# Tuning a helical minibinder against a transglutaminase-like protein

The target is a transglutaminase-like domain-containing protein from Lachnospiraceae, or possibly one domain of it.

Target sequence: MSQLQAKKNKKKSVHNRKGMSDYDRVLTAYNYLRSNCIYAYRGWQYNYANTAWGALVYGEAQCSGYARAMKALCDAIGVDCRYVHADSKASNPSHQWNQVRVGDKWCILDAQSGGFLLGSRTWKKKAGMSWDTKGLPTCNVTDYKK

Starting binder, 63 residues: MSEEEREEMKKTVEKLARYMAKEDAEALSSPDDVEEFLKNFPEFLEKLKEVLKKFFEYLYKKL

A model of the two together, with the target as the first chain:
């Protein structure tokens, strides 16, 4: 059996093709969401802004809606993804985002702000984020290097 | 896409859409918002399934 045939067989046993790494799958979902959603501001009267519906169907969401939508897309493509909420020490204590696993590395993912596979150092220093890590996998300190 | 791959995609889309609808209902903060969501649930579910199908087709084409 050729290596090509083996790759085709693996396609049926996983959510994605072998030619598409965790990185490629996450990037695809991230780009899809960012291309199909815009941020919902306070003057906006739509009450689904914190839902995946808001992000994926109506195309308008707050950070929580983006994070829920990204979790849903990651579930669809078989990528481990966690929902993360800032704590009271963050520059924006209401902010929410994701941690995603690419290979064996967990990285910050924030489709709303444009944060792609960032390390915890960048997230703390550049974005001013702070969060309780109890119950979360350890996030990479440095940004993901492909 | 083969007929088997399309059938698997449909099953996956249905399960995800229902799971997402449940999670979104729990995220709504007021009884009025929950009541509106429930009233419109069949339409919301169908629209979500359409989006997920488009996403899977987009992902499939990237191979």
């Amino acid at each position: 059996m050729s290596q090509l045939q083996a790759k085709k067989n693996k396609k049926k046993s996983v959510h994605n093709r072998k030619g598409m790494s965790d990185y490629d799958r996450v990037l695809t979902a991230y780009n899809y969401l960012r291309s199909n959603c815009i941020y919902a501001y306070r003057g906006w009267q739509y009450n689904y802004a914190n839902t995946a519906w808001g992000a994926l169907v109506y195309g308008e969401a707050q950070c929580s809606g983006y994070a829920r939508a990204m979790k849903a897309l990651c579930d669809a493509i078989g990528v481990d993804c966690r929902y993360v909420h800032a704590d009271s020490k963050a520059s924006n204590p209401s902010h929410q985002w994701n941690q995603v696993r690419v290979g064996d590395k967990w990285c910050i993912l924030d489709a709303q702000s444009g944060g792609f596979l960032l390390g915890s150092r960048t997230w703390k220093k550049k974005a001013g984020m702070s969060w309780d890590t109890k119950g979360l996998p350890t996030c990479n300190v440095t940004d993901y290097k492909k | 896409m083969s007929e088997e791959e399309r059938e698997e995609m449909k099953k996956t889309v249905e399960k995800l859409a229902r799971y997402m609808a449940k999670e979104d209902a729990e995220a709504l903060s007021s009884p009025d918002d929950v009541e509106e969501f429930l009233k419109n649930f069949p339409e919301f579910l169908e629209k979500l399934k359409e989006v997920l199908k488009k996403f899977f087709e987009y992902l499939y084409k990237k191979l």

The target's site is mostly helical. Ala29, Tyr32, Leu73 and Ile77 form one hydrophobic patch, and Trp53, Leu56 and Val57 another, near a loop carrying Tyr48. Its charged residues include Arg17, Arg68, Lys71 and Asp75. The binder lays two helices across this surface.

Every structure and binding effect here is computed, not measured. Each round starts from the working design, meaning the best so far. Residues below are the binder's unless marked as the target's.

## Round 1: Phe37 and Tyr58

With methionine in place of Phe37 and phenylalanine in place of Tyr58, both in helix 2, predicted affinity falls. Met37 gains contact with target Trp53, but position 58 loses its hold on target Thr28 and Tyr32. That loss may be the cost, though neither change is tested alone.

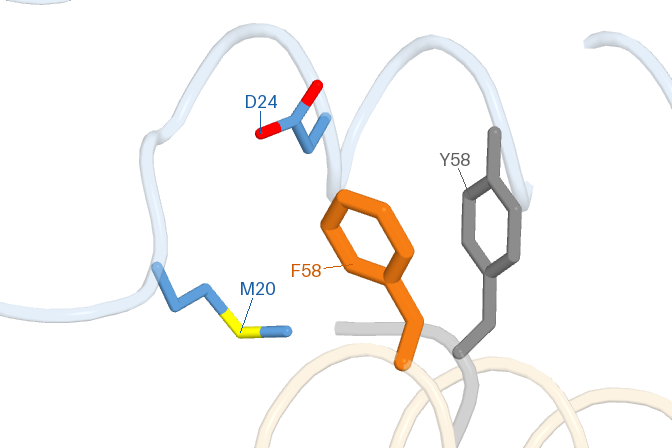
Phenylalanine (orange) in place of Tyr58 (gray) near target Met20 and Asp24 (blue), with the old binder overlaid on the new pose. Throughout, dashed lines are the polar contacts of just the one model drawn; only those that persist from model to model count as bonds in the text.

## Round 2: Tyr19 and Phe56

Lysine in place of Tyr19, with leucine in place of Phe56, comes out ahead in the prediction. On helix 1, Tyr19 only grazes target Asp75, whereas Lys19 forms a salt bridge with it despite the like charge of target Lys71 nearby. Leu56 keeps the contact with target Ala76. The bridge is a plausible but unproven cause, and both changes enter the working design.

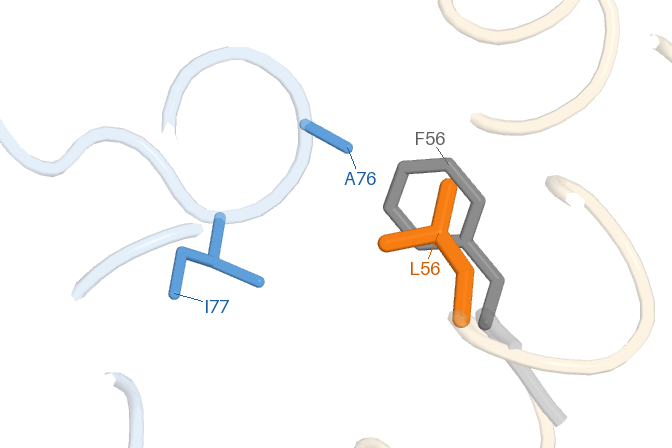
Leucine in place of Phe56, beside target Ala76 and Ile77.

## Round 3: Phe55

Tyrosine in place of Phe55 underperforms badly in silico. The phenylalanine, on helix 2, nestles among target Thr28, Ala29, Tyr32, Leu73 and Ile77. Tyrosine hydrogen-bonds to the backbone of target Arg25 but leaves target Tyr32 and Leu73, and the binder shifts. This hydrophobic pocket apparently cannot take a hydroxyl without displacing the ring.

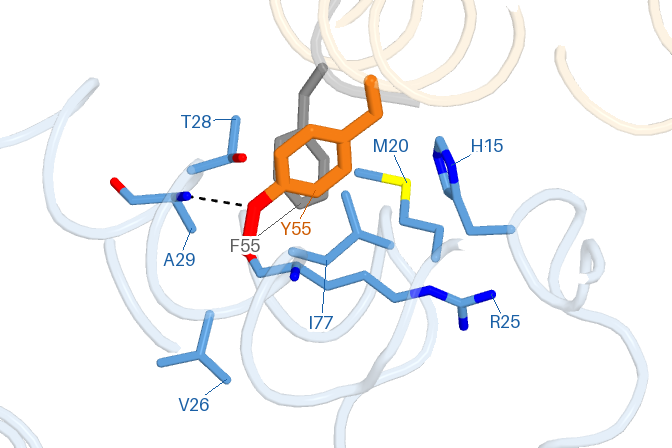
Tyrosine in place of Phe55 near target Arg25, Thr28, Ala29 and Ile77, with the old binder overlaid on the new pose.

## Round 4: Asp24

Predicted affinity falls sharply with histidine in place of Asp24. From helix 1, the aspartate hydrogen-bonds to the backbone of target Ala52 and Trp53. Histidine trades these bonds for one to target Thr51, and nearby Ala27 and Leu28 lose contacts. A small carboxylate suits the exposed amides at the start of a target helix, a role the bulkier ring probably cannot fill.

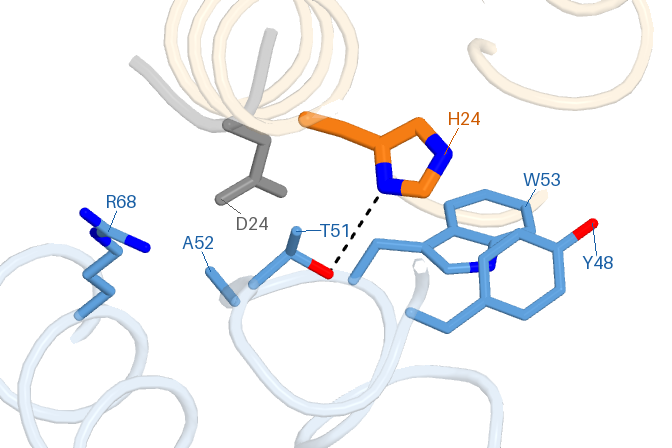
Histidine in place of Asp24, among target Tyr48, Thr51, Ala52 and Trp53.

## Round 5: Leu63

With glutamine in place of Leu63, predicted affinity rises. The C-terminal leucine rests against target Lys18 and Met20. Glutamine keeps the methionine contact and adds hydrogen bonds to the backbone of target His15 and Arg17, suggesting that a polar amide suits this loop. The working design takes Gln63.

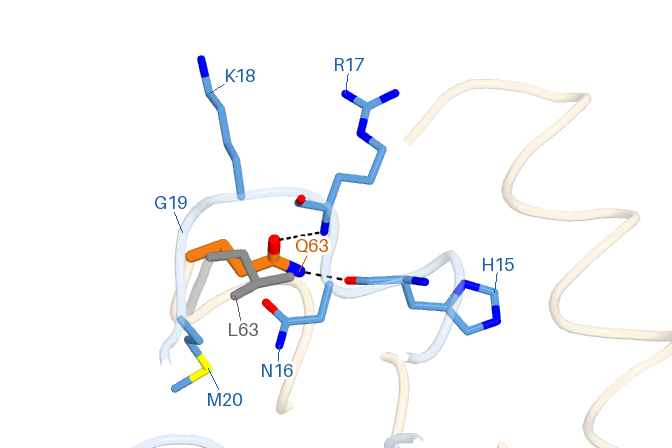
Glutamine in place of Leu63, along target His15 to Met20.

## Round 6: Phe55

Leucine in place of Phe55 comes out far behind in the prediction. It still reaches target Leu73 and Ile77, but no longer target Thr28, Ala29 or Tyr32. Together with round 3, this suggests that the pocket needs a side chain both large enough to fill it and nonpolar at the tip.

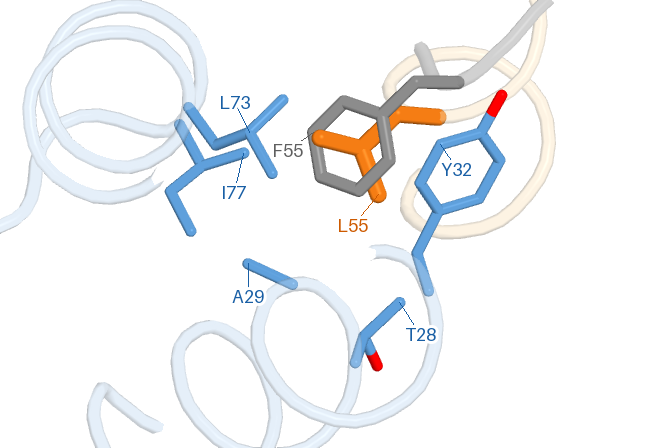
Leucine in place of Phe55, with target Thr28, Ala29, Tyr32, Leu73 and Ile77.

## Round 7: Glu36

Phenylalanine in place of Glu36 leaves predicted affinity about level. The glutamate, on helix 2, only brushes target Tyr48, while the ring settles against it. The added contact brings no clear benefit, so Glu36 stays.

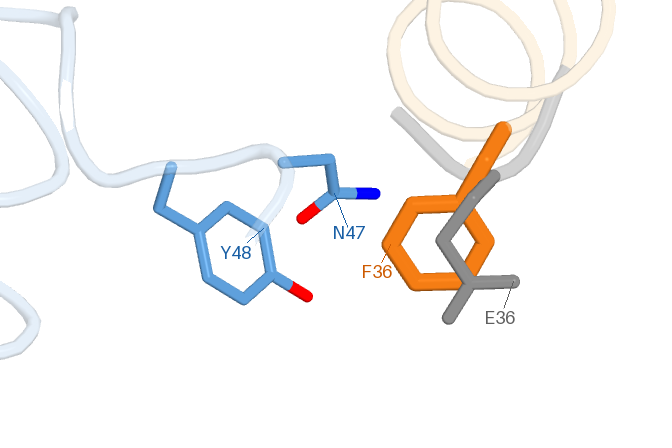
Phenylalanine in place of Glu36, near target Asn47 and Tyr48.

## Round 8: Glu36

Lysine in place of Glu36 roughly ties with the working design in silico and is not kept. It merely skims target Asn47 and Tyr48. Since acidic, aromatic and basic side chains fare alike, this position seems peripheral.

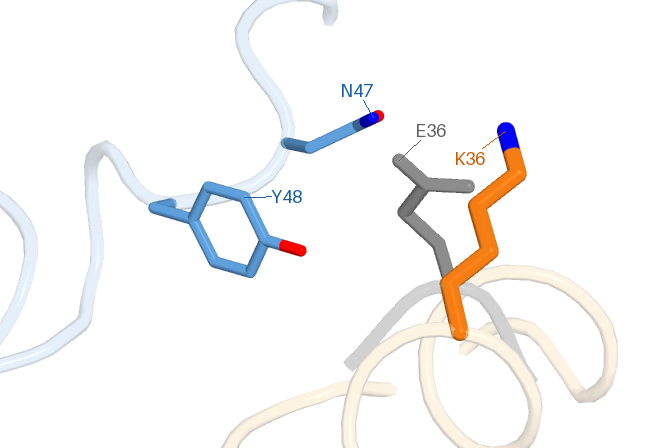
Lysine in place of Glu36, near target Asn47 and Tyr48.

## Round 9: Leu28 and Leu52

Methionine in place of Leu28, with isoleucine in place of Leu52, underperforms in silico. In the loop between the helices, Met28 keeps target Tyr48 and adds target Thr51. Ile52 loses a faint contact with target Leu73. These contacts hardly explain the decline, and either change could be responsible.

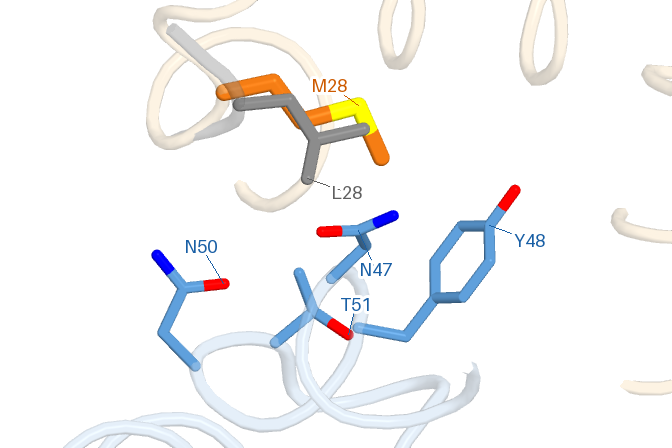
Methionine in place of Leu28, beside target Tyr48 and Thr51.

## Round 10: Met20

With tyrosine in place of the binder's Met20, predicted affinity rises sharply. The methionine, on helix 1, touches target Ala52, Leu56 and Ala72. Tyrosine lies against target Lys71, Ala72 and Asp75, hydrogen-bonding to the lysine and aspartate. It likely suits this boundary because its ring covers nonpolar surface while its hydroxyl reaches charged partners. Tyr20 joins the working design.

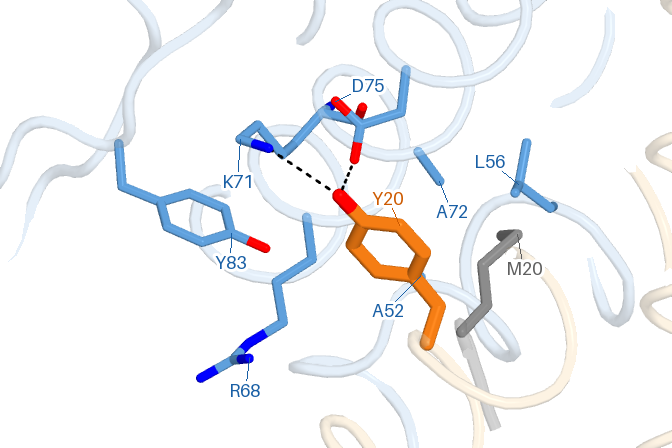
Tyrosine in place of Met20, with target Lys71, Ala72 and Asp75.

## Round 11: Lys62

Glutamine in place of Lys62 makes little difference to predicted affinity. At the end of helix 2, it keeps the contact with target Met20 and drops the one with target Thr28. Neither that contact nor the charge looks essential, but Lys62 stays.

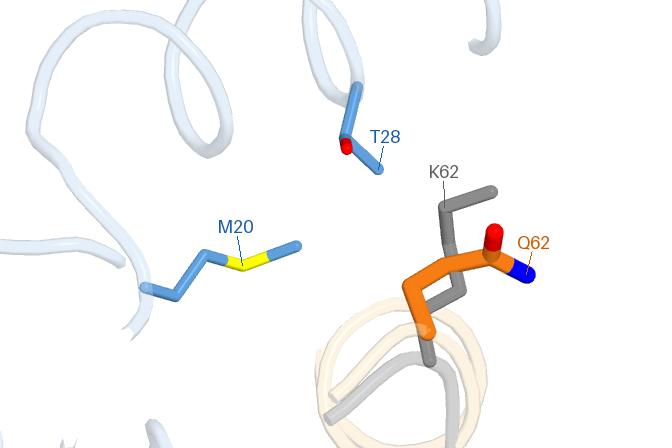
Glutamine in place of Lys62, near target Met20 and Thr28.

## Round 12: Thr12

Isoleucine in place of Thr12 comes out about even in the prediction. The larger, nonpolar side chain firms up a glancing contact with target Ala76, and earlier residues of helix 1 engage target Ser13 and Val14. Meanwhile Lys62 loses target Met20. With no clear net gain, Thr12 remains.

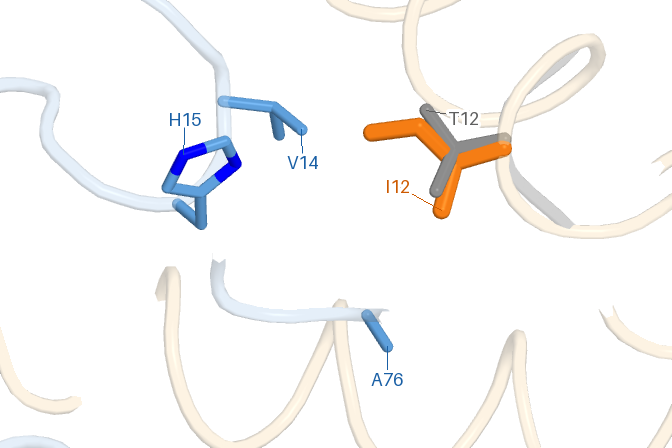
Isoleucine in place of Thr12, near target Val14, His15 and Ala76.

## Round 13: Glu36 and Lys54

Predicted affinity holds roughly steady with lysine in place of Glu36 and arginine in place of Lys54. Before and after, position 36 only grazes target Tyr48, and position 54 target Tyr32. Both probably sit too far out to matter, and neither change is kept.

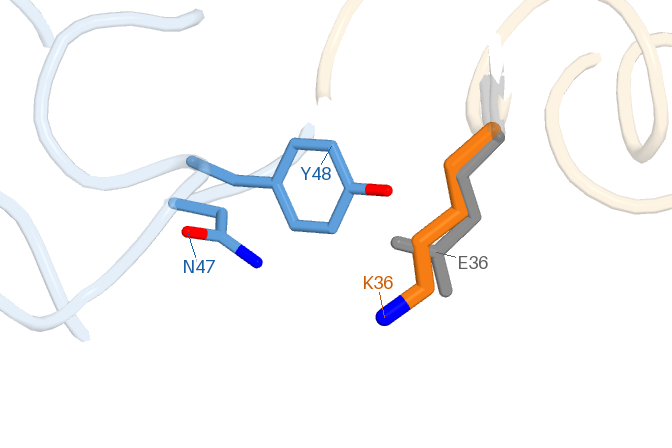
Lysine in place of Glu36, beside target Asn47 and Tyr48.

## Round 14: Glu5

Aspartate in place of Glu5 performs much like the working design in silico. The shorter acid, early in helix 1, preserves the salt bridge to target Arg17 and touches target Val14, while Glu8 also pairs with that arginine. Either acid seems adequate, and Glu5 stays.

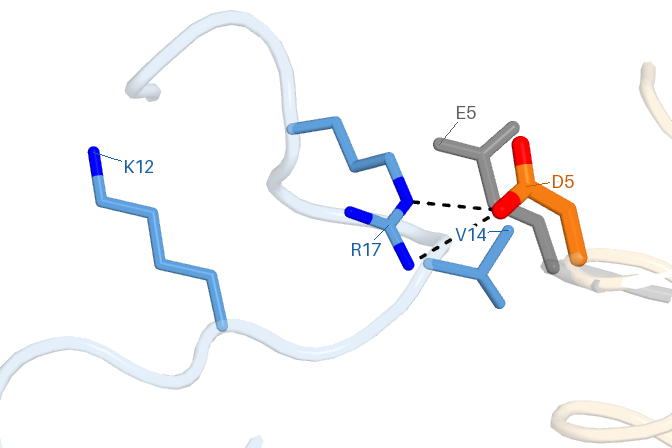
Aspartate in place of Glu5, near target Val14 and Arg17.

## Round 15: Leu28

Tyrosine in place of Leu28 comes out behind in the prediction. It keeps target Tyr48 and adds target Asn47, but hydrogen bonds vanish between Tyr20 and target Lys71 and between the Ala27 backbone and target Asn50. Phe37 also leaves target Tyr48. The larger ring may unsettle its neighbours.

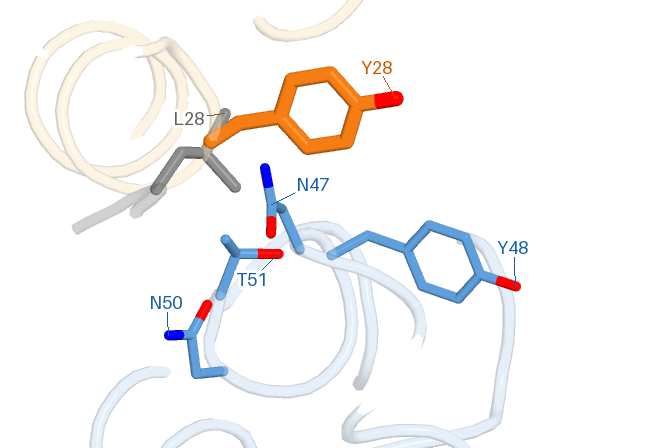
Tyrosine in place of Leu28, beside target Asn47, Tyr48 and Asn50.

## Round 16: Glu8 and Val51

With phenylalanine in place of Glu8 and isoleucine in place of Val51, predicted affinity falls steeply. Position 8 has no lasting target contact in either form. Val51, on helix 2, sits against target Leu56 and Val57, which isoleucine only brushes despite being larger. A poorer fit there is plausible, but the change at position 8 could also contribute.

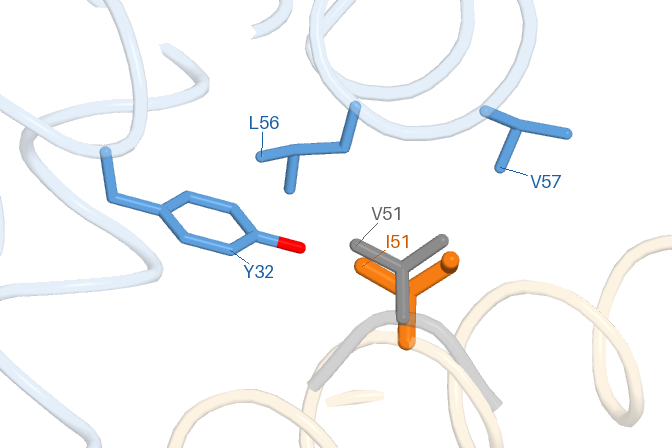
Isoleucine in place of Val51, with target Tyr32, Leu56 and Val57.

## Round 17: Lys47

Valine in place of Lys47 underperforms by a wide margin in silico. Both side chains rest on target Val57, so the contacts leave this unexplained. Valine is β-branched and a poorer helix former than lysine, which might weaken helix 2.

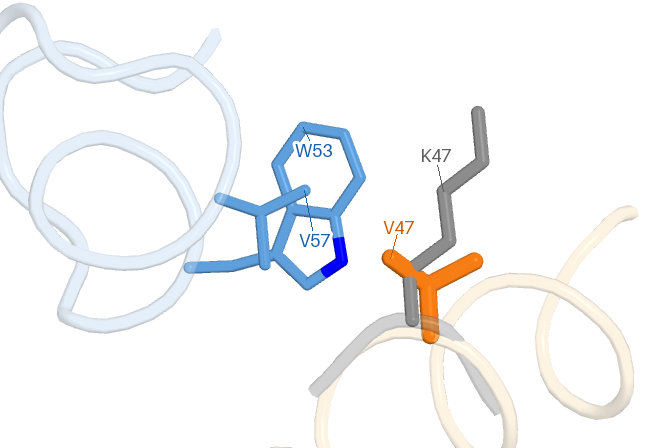
Valine in place of Lys47, near target Trp53 and Val57.

## Round 18: Lys62

Arginine in place of Lys62 leaves predicted affinity essentially unchanged and is not adopted. It preserves the charge but only skims target Met20 and Thr28, where lysine sits more closely. As in round 11, the position appears tolerant.

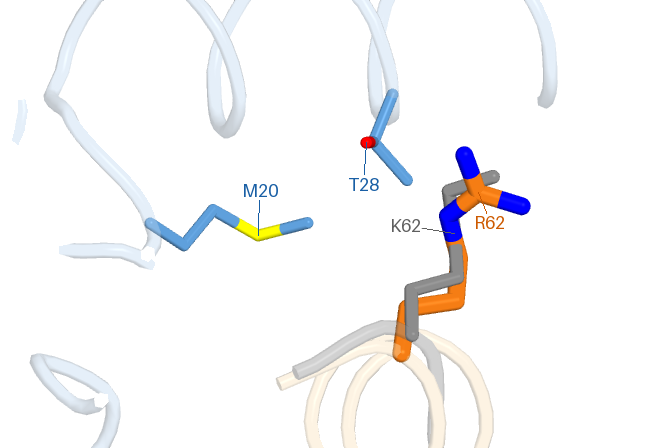
Arginine in place of Lys62, near target Met20 and Thr28.

## Round 19: Leu16 and Tyr60

Valine in place of Leu16, with lysine in place of Tyr60, finishes about level in the prediction. Val16 retains target Asp75 and Ala76 and adds target Ala72, while Lys60 gives up the contact with target Arg17. The effects may be small or may cancel, and neither change is kept.

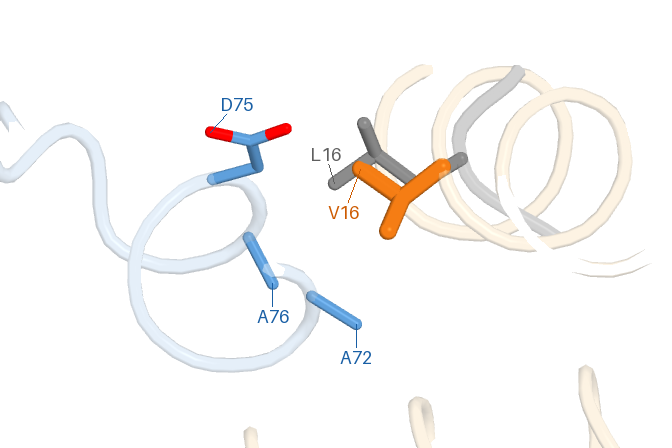
Valine in place of Leu16, beside target Ala72, Asp75 and Ala76.

## The final design

The best design is the one from round 10, carrying Lys19, Tyr20, Leu56 and Gln63. It comes out far ahead of the start in the prediction, and its interface is modelled with confidence.

Final sequence: MSEEEREEMKKTVEKLARKYAKEDAEALSSPDDVEEFLKNFPEFLEKLKEVLKKFLEYLYKKQ

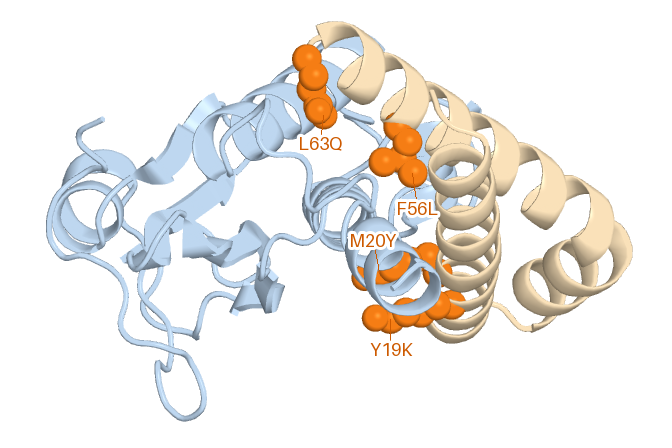
The final complex, with the target pale blue, the binder pale orange and side chains that differ from the start as orange spheres.

## What this target wants

The predictions favor three anchors. Phenylalanine at 55 fills the pocket around target Tyr32, Leu73 and Ile77. Aspartate at 24 meets the backbone of target Ala52 and Trp53. Tyrosine at 20 offers both a ring and a hydroxyl to target Lys71 and Asp75.

They also favor Lys19 opposite target Asp75, tested only together with Leu56, and a polar glutamine at 63, although its hydrogen bonds to the target backbone are absent from the final model. Lys47 and Leu28 are worth keeping, and so, on evidence from paired changes only, are Val51 and Tyr58.

The predictions argue against tyrosine or leucine at 55, histidine at 24, valine at 47 and a bulky ring at 28. Positions 5, 12, 36, 54 and 62 tolerate the changes tried, but added contacts there bring no clear rise in predicted affinity.